# Substitutions in an antibody Fv against a zinc ribbon protein

The target is a bacterial C4-type zinc ribbon domain-containing protein: MKSLTEKLLVLQDIEIKLKEIRSEDYLKAGFTINEEKLLEIESYKQKLESEIPPNYLRKFKALFNKYSRAVASVYENTCTNCFSKLPTGIKKPLENELIFCNVCGMILYFP

The starting Fv, numbered sequentially along each chain: VH: EVQLLESGGGLVQPGGSLRLSCAASGFIPNVPLEAWVRQAPGKGLEWVSLLLLNGLFTYYADSVKGRFTISRDNSKNTLFLQMNRLRVEDTAVYFCVRLVFIDKEPKLLWGRGTLVTVSS VL: DIQMTQSPSTLSASVGDRVTMTCRASQTVGSLLAWYQQKPGKAPKLLIYQASKLQSGIPSRFSGSGSGTEFTLTISSLQPDDVATYYCQQLRSNNTFGLGTKVEIK

A model of the two together, with the target as the first chain:
Amino acid sequence: MKSLTEKLLVLQDIEIKLKEIRSEDYLKAGFTINEEKLLEIESYKQKLESEIPPNYLRKFKALFNKYSRAVASVYENTCTNCFSKLPTGIKKPLENELIFCNVCGMILYFP
Amino acid sequence: EVQLLESGGGLVQPGGSLRLSCAASGFIPNVPLEAWVRQAPGKGLEWVSLLLLNGLFTYYADSVKGRFTISRDNSKNTLFLQMNRLRVEDTAVYFCVRLVFIDKEPKLLWGRGTLVTVSS
Amino acid sequence: DIQMTQSPSTLSASVGDRVTMTCRASQTVGSLLAWYQQKPGKAPKLLIYQASKLQSGIPSRFSGSGSGTEFTLTISSLQPDDVATYYCQQLRSNNTFGLGTKVEIK
């Protein structure tokens, strides 16, 4: 069973890749994803969103809309989005909670 | 120039199995779509399988459903096609295809192809 | 499913000739049609996208036209390097290919 942060990481990957697939520029490559397949992906995305508390989903969408990302990994106690060190005592959240970077506001993923 | 390199083709008897692999000769970041396309001798091109979103969605031609499985190894950025219960009509050159972005331009990269021959 | 029919199956012409081949779709595909060149032992190469737009790096002697169900690929002056099989591909649904037109030099 995925944690809330892991669900949001999957959602972020879906959003990024759908944005690329829907770009009219990919028609220059000689391929399209048909409407039926796009609807299937959208349905999966909506199901995943329904498993996320609405307040956290709103925060995710606001971050993604503004920055084209919302979840950043932590490496050696450092946010990989802004490269700031996390405050002492910050640790992996419970499965149903989120932790945010105090500098850039990204949702933190502890691998 | 980055190239896709297929391997694993060869001669196999009907009912047998083969696993095709596809690797890149260099770094290719973020690949939203990968596929296998085959071409029977003297015939046209046929989409065999699609893998979207790192394997969240997979699609198969009706002729291979239940017998072929597309997958990838994310750690090695390698695409696979597991082919089971092979039939004579599966004989073809199999091309690996990936949608990539080079200088922000979308492009389908095609491999050189690997020959699969299914024969008694 | 949208079926793609190409004609002729084989076309023989002399160097310098104007060469025309056609692609017919069983249903309208609008302008969502691509043309590919494939030489023996090689992967297909995209020539034309969206029916008439020339892909970068492709010689200007290649052109495409048509919309809906009828499409044409033209080579204005055939060169030896153009010996190949040419495929159309509809991009409205399953990206289906035609069976190809093989171009040969007399």

All structures and effects on binding are computational estimates, untested by experiment.

## Heavy-chain L53F

Heavy-chain Leu53, in CDR-H2, rests against target Lys17 and Ile41. With L53F, predicted affinity rises, and the variant becomes the parent for further substitutions. Phenylalanine keeps both contacts and adds target Ile14 and Ile21, probably filling the nonpolar space between these helical residues more completely.

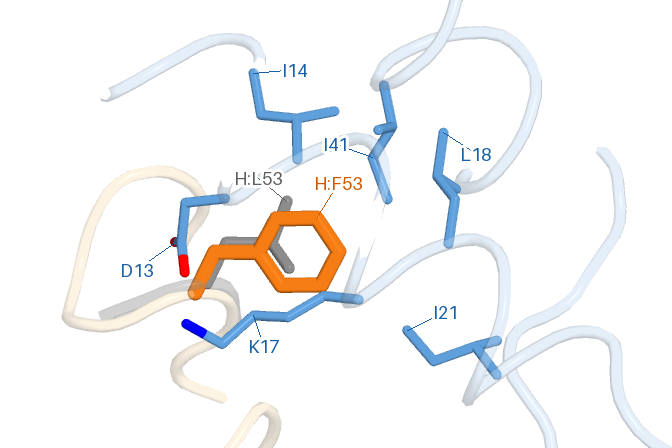
Heavy-chain L53F, with the old side chain gray, the new one orange, and target residues including Ile14, Lys17, Ile21 and Ile41 blue. In every panel, a dashed line is a polar contact in that particular model; a bond that most other predictions lack is treated as absent in the text.

## Heavy-chain F53Y + L108R

Heavy-chain Phe53 touches target Ile14, Lys17, Ile21 and Ile41, while Leu108 of CDR-H3 covers target Ala29 and Phe31. Predicted affinity falls sharply with F53Y + L108R, and the parent stays. No reliable binding pose emerges. Burying a hydroxyl or a charge at these largely nonpolar sites could be costly, but the two effects cannot be separated.

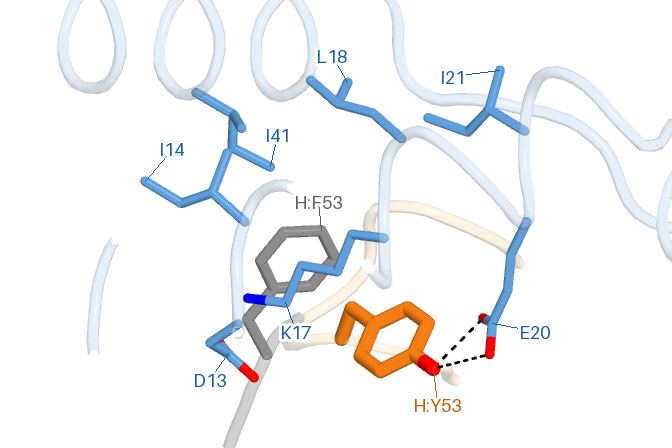
Heavy-chain F53Y beside target Ile14, Lys17, Ile21 and Ile41.

## Heavy-chain F57L

F57L replaces a CDR-H2 ring that lies against target Ile41 and Tyr44. Predicted affinity falls, so phenylalanine remains. Leucine touches target Glu40 and Ile41 but misses Tyr44, and heavy-chain Tyr59 loses its hydrogen bond to target Glu40. The smaller side chain seems unable to span this helix face.

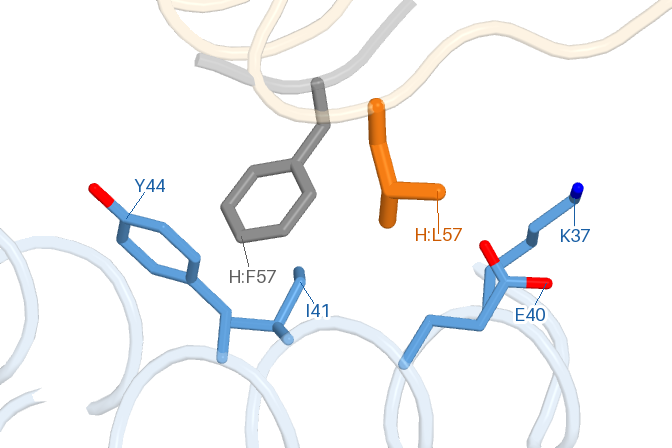
Heavy-chain F57L with target Glu40, Ile41 and Tyr44.

## Heavy-chain F101Y + light-chain Y49R

Heavy-chain Phe101, in CDR-H3, contacts target Glu20, and light-chain framework Tyr49 meets target Leu27 and Lys28. With F101Y + Y49R, predicted affinity rises, and both are carried forward.

Heavy-chain Tyr101 keeps its contact and adds a hydrogen bond to target Asp25. Light-chain Arg49 touches only target Lys28, which loses a salt bridge with heavy-chain Glu105 and a backbone hydrogen bond with light-chain Gln55. Pairing a hydroxyl with a carboxylate may outweigh these losses, although neither substitution is tested alone.

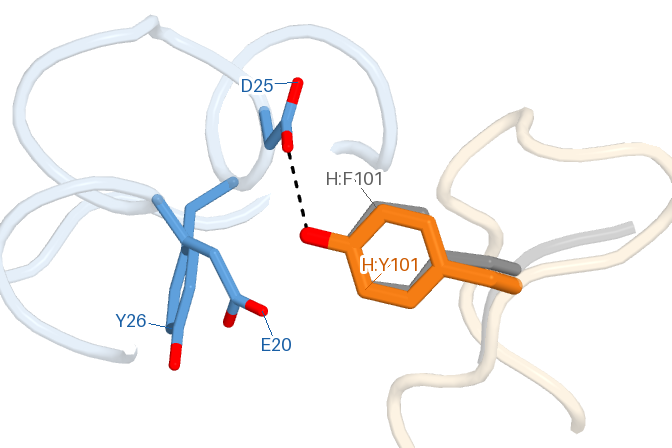
Heavy-chain F101Y near target Glu20, Asp25 and Tyr26.

## Heavy-chain F57H

In this parent, heavy-chain Phe57 spans target Glu40, Ile41 and Tyr44. F57H brings a steep fall in predicted affinity and is discarded. The model cannot place the variant with confidence. Histidine may be too small and polar for this surface.

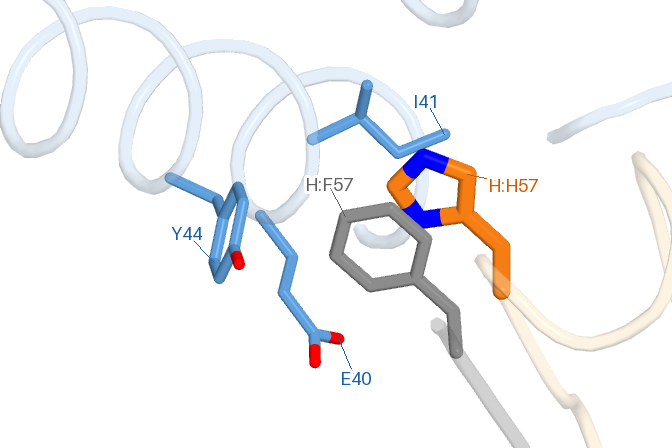
Heavy-chain F57H, laid onto the parent's pose, with target Glu40, Ile41 and Tyr44.

## Heavy-chain L50I + F53N

Within CDR-H2, Leu50 touches target Phe31 and Lys37, and Phe53 sits among target Ile14, Lys17, Ile21 and Ile41. Predicted affinity falls with L50I + F53N, leaving the parent in place. Heavy-chain Ile50 retains only target Phe31, and heavy-chain Asn53 only target Lys17. Lost packing against the isoleucines is a plausible cause, though L50I may contribute.

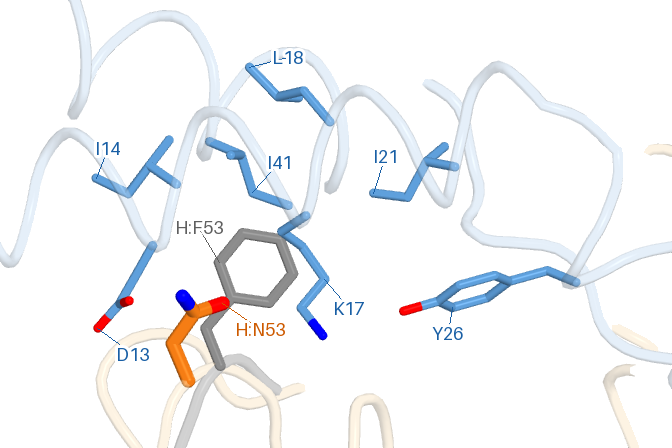
Heavy-chain F53N among target Ile14, Lys17, Ile21 and Ile41.

## Heavy-chain P106G

Pro106 of CDR-H3 leans on target Asp25 and Lys28. When it becomes glycine, predicted affinity falls sharply, so proline is retained. Glycine forms a backbone-to-backbone hydrogen bond with target Asp25, but the ring's packing disappears, and heavy-chain Leu50 and Leu108 lose target Phe31 and Ala29, respectively. Proline probably supplies both contact surface and loop rigidity.

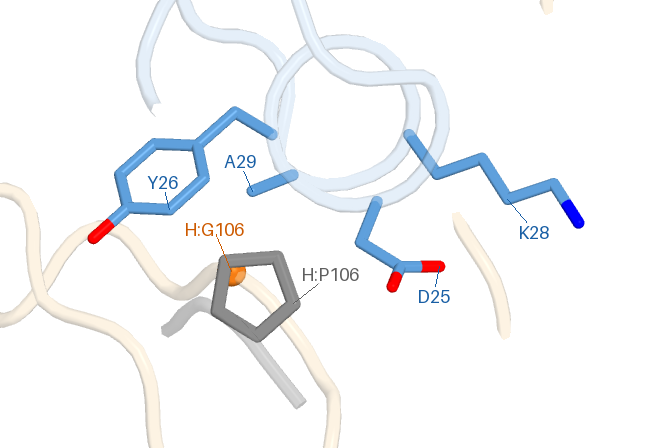
Heavy-chain P106G beside target Asp25, Tyr26, Lys28 and Ala29.

## Heavy-chain Y101K + light-chain N94H

Heavy-chain Tyr101 contacts target Glu20 and hydrogen-bonds to Asp25, whereas light-chain Asn94, in CDR-L3, has no steady partner. Under Y101K + N94H, predicted affinity falls, and neither is kept. The lysine forms a salt bridge with target Asp25, and the histidine grazes target Asn34 and Lys37. Charge pairing may not repay the loss of aromatic packing, but the histidine's share is unknown.

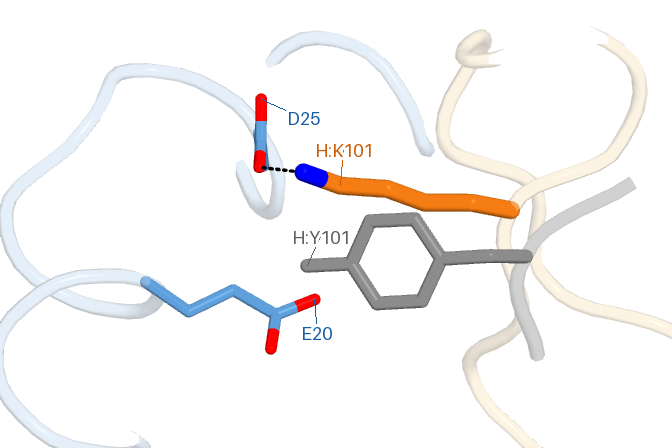
Heavy-chain Y101K with target Glu20 and Asp25.

## Heavy-chain K107Y

Lys107 of CDR-H3 only brushes target Ala29. With K107Y, predicted affinity falls steeply, and the parent stands. Tyrosine makes the same marginal contact, so the contacts do not explain the loss.

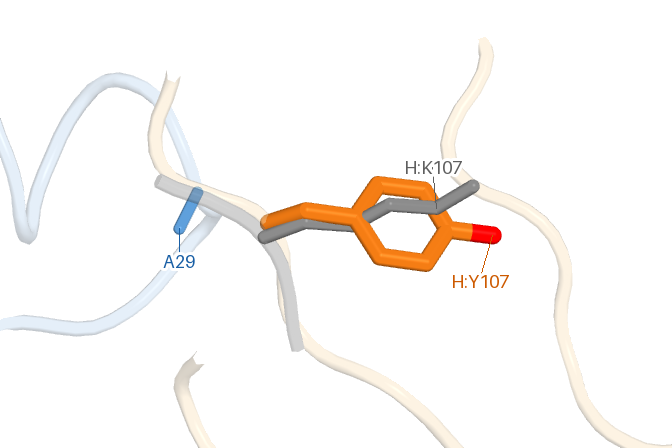
Heavy-chain K107Y near target Ala29.

## Heavy-chain D103N + light-chain N95R

Heavy-chain Asp103, in CDR-H3, has no lasting target contact. Light-chain Asn95, in CDR-L3, touches target Phe31 and hydrogen-bonds to the backbone of Thr32. D103N + N95R produces a large fall in predicted affinity and is set aside. No dependable pose results. Arginine may be too long to preserve the backbone bond, though its effect is not isolated.

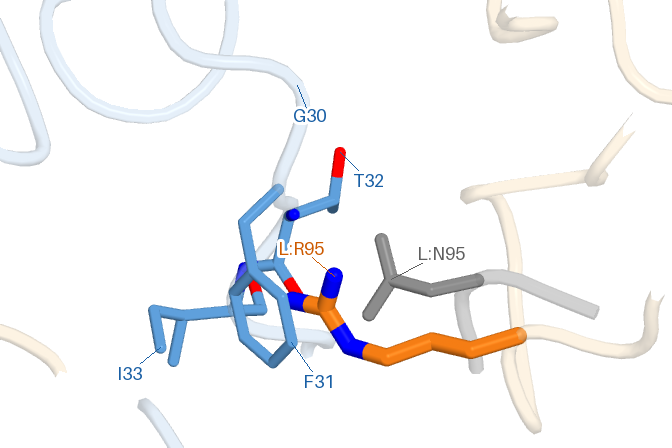
Light-chain N95R, laid onto the parent's pose, with target Gly30 through Ile33.

## Heavy-chain L52F + light-chain L91I

Heavy-chain Leu52, in CDR-H2, contacts target Ile33. Light-chain Leu91, in CDR-L3, covers target Gly30 and Phe31, and its backbone hydrogen-bonds to target Thr32. Predicted affinity falls far below the parent's with L52F + L91I, so both leucines stay.

The phenylalanine adds target Lys37 and Ile41, but the isoleucine keeps only target Gly30. Branching near the backbone may disturb the fit to the target loop, or the larger ring may shift neighboring residues.

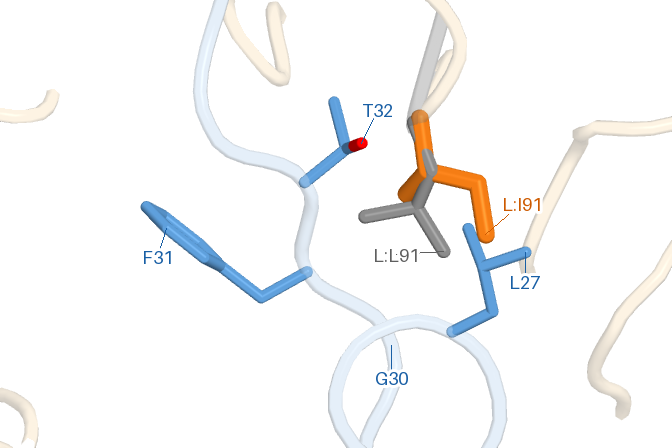
Light-chain L91I beside target Gly30, Phe31 and Thr32.

## Heavy-chain L33V + light-chain Q55K

Heavy-chain Leu33, in CDR-H1, meets target Tyr26 and Phe31, while light-chain Gln55, in CDR-L2, skims target Lys28. Predicted affinity rises with L33V + Q55K, making this the new parent.

Valine keeps both aromatic partners, and the lysine has no steady contact. Heavy-chain Pro32 gains target Tyr26 and light-chain Leu91 settles against target Thr32, although heavy-chain Phe53 loses target Ile21. The smaller valine may let its neighbors seat better, but either substitution could be responsible.

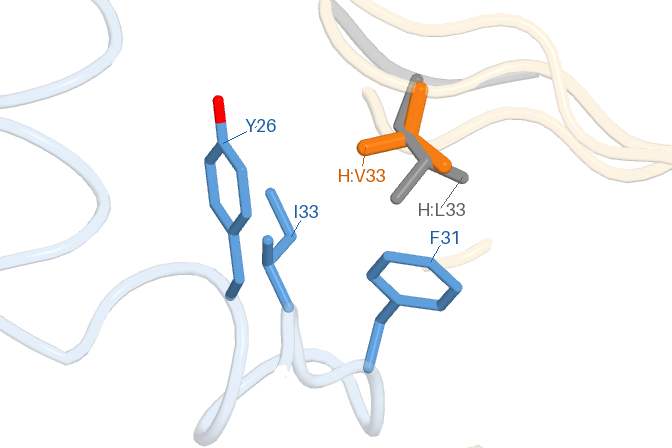
Heavy-chain L33V with target Tyr26, Phe31 and Ile33.

## Heavy-chain L56R + P106A

Leu56 of CDR-H2 lies against target Ile14 and Tyr44, and heavy-chain Pro106 against target Asp25. With L56R + P106A, predicted affinity falls, and the parent is retained. Both positions keep their partners, and arginine also reaches target Val10, but heavy-chain Tyr101 loses target Glu20 and light-chain Gln89 loses its hydrogen bond to target Gly30. Charge on a nonpolar patch, a looser CDR-H3, or both may account for the decline.

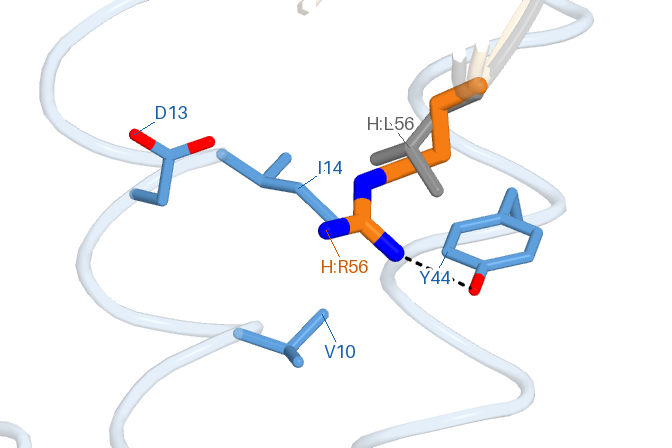
Heavy-chain L56R near target Val10, Ile14 and Tyr44.

## Heavy-chain D103G

D103G removes a CDR-H3 side chain with no steady target partner. Predicted affinity is essentially unchanged, and the parent keeps aspartate. Glycine likewise makes no stable contact. This tolerance suggests that light-chain N95R drove the earlier loss with D103N + N95R.

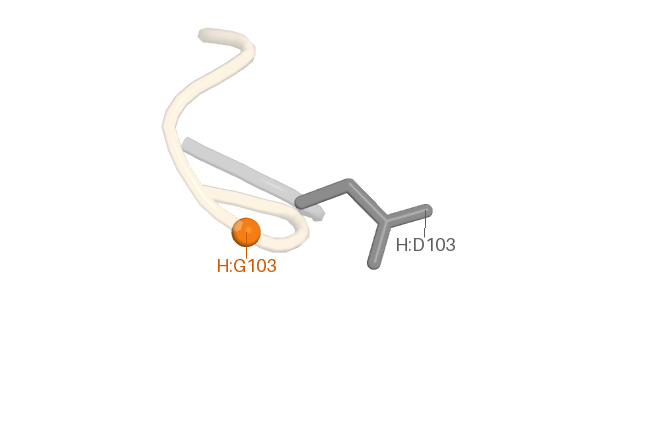
Heavy-chain D103G, with no target residue near enough to draw.

## Heavy-chain F57Y

F57Y adds a hydroxyl to the ring resting on target Glu40, Ile41 and Tyr44. Predicted affinity falls sharply, and the variant is dropped. Tyrosine contacts target Lys37 and Glu40, giving up Ile41 and Tyr44. Taken with the leucine and histidine variants, this suggests that the site favors a full-sized, nonpolar ring.

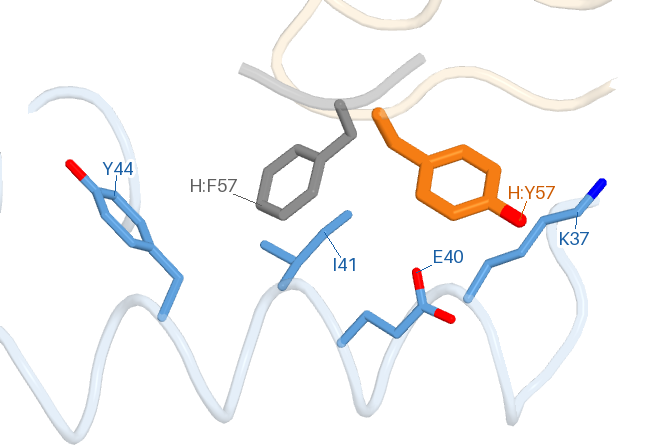
Heavy-chain F57Y with target Lys37, Glu40, Ile41 and Tyr44.

## What the target favors

The best design combines heavy-chain L33V + L53F + F101Y with light-chain Y49R + Q55K, and its predicted affinity is far above that of the starting Fv.

Its sequence: VH: EVQLLESGGGLVQPGGSLRLSCAASGFIPNVPVEAWVRQAPGKGLEWVSLLLFNGLFTYYADSVKGRFTISRDNSKNTLFLQMNRLRVEDTAVYFCVRLVYIDKEPKLLWGRGTLVTVSS VL: DIQMTQSPSTLSASVGDRVTMTCRASQTVGSLLAWYQQKPGKAPKLLIRQASKLKSGIPSRFSGSGSGTEFTLTISSLQPDDVATYYCQQLRSNNTFGLGTKVEIK

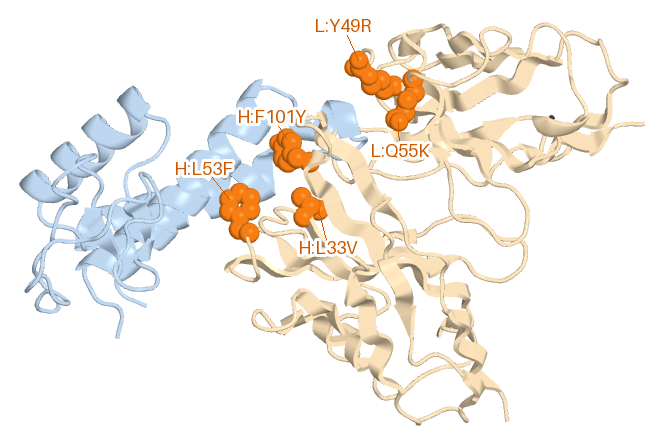
The final complex, with the target pale blue, the binder pale orange, and side chains that differ from the start as orange spheres.

On the target helices, the predictions favor nonpolar coverage of Ile14, Ile41 and Tyr44, supplied by heavy-chain Phe53, Leu56 and Phe57. Around target Phe31, they favor packing by heavy-chain Val33, Trp47, Leu50 and Leu108, with light-chain Leu91 and Asn95 hydrogen-bonding to target Thr32. Near target Asp25, they favor a hydrogen-bonding aromatic at heavy-chain 101 and proline at heavy-chain 106.

Single substitutions give the clearest guidance: phenylalanine at heavy-chain 53 and 57, with no glycine at 106 or tyrosine at 107. Paired variants argue more tentatively against adding polarity or charge at nonpolar contacts and against altering light-chain Leu91 or Asn95. A new hydrogen bond or salt bridge does not ensure higher predicted affinity when existing packing is lost.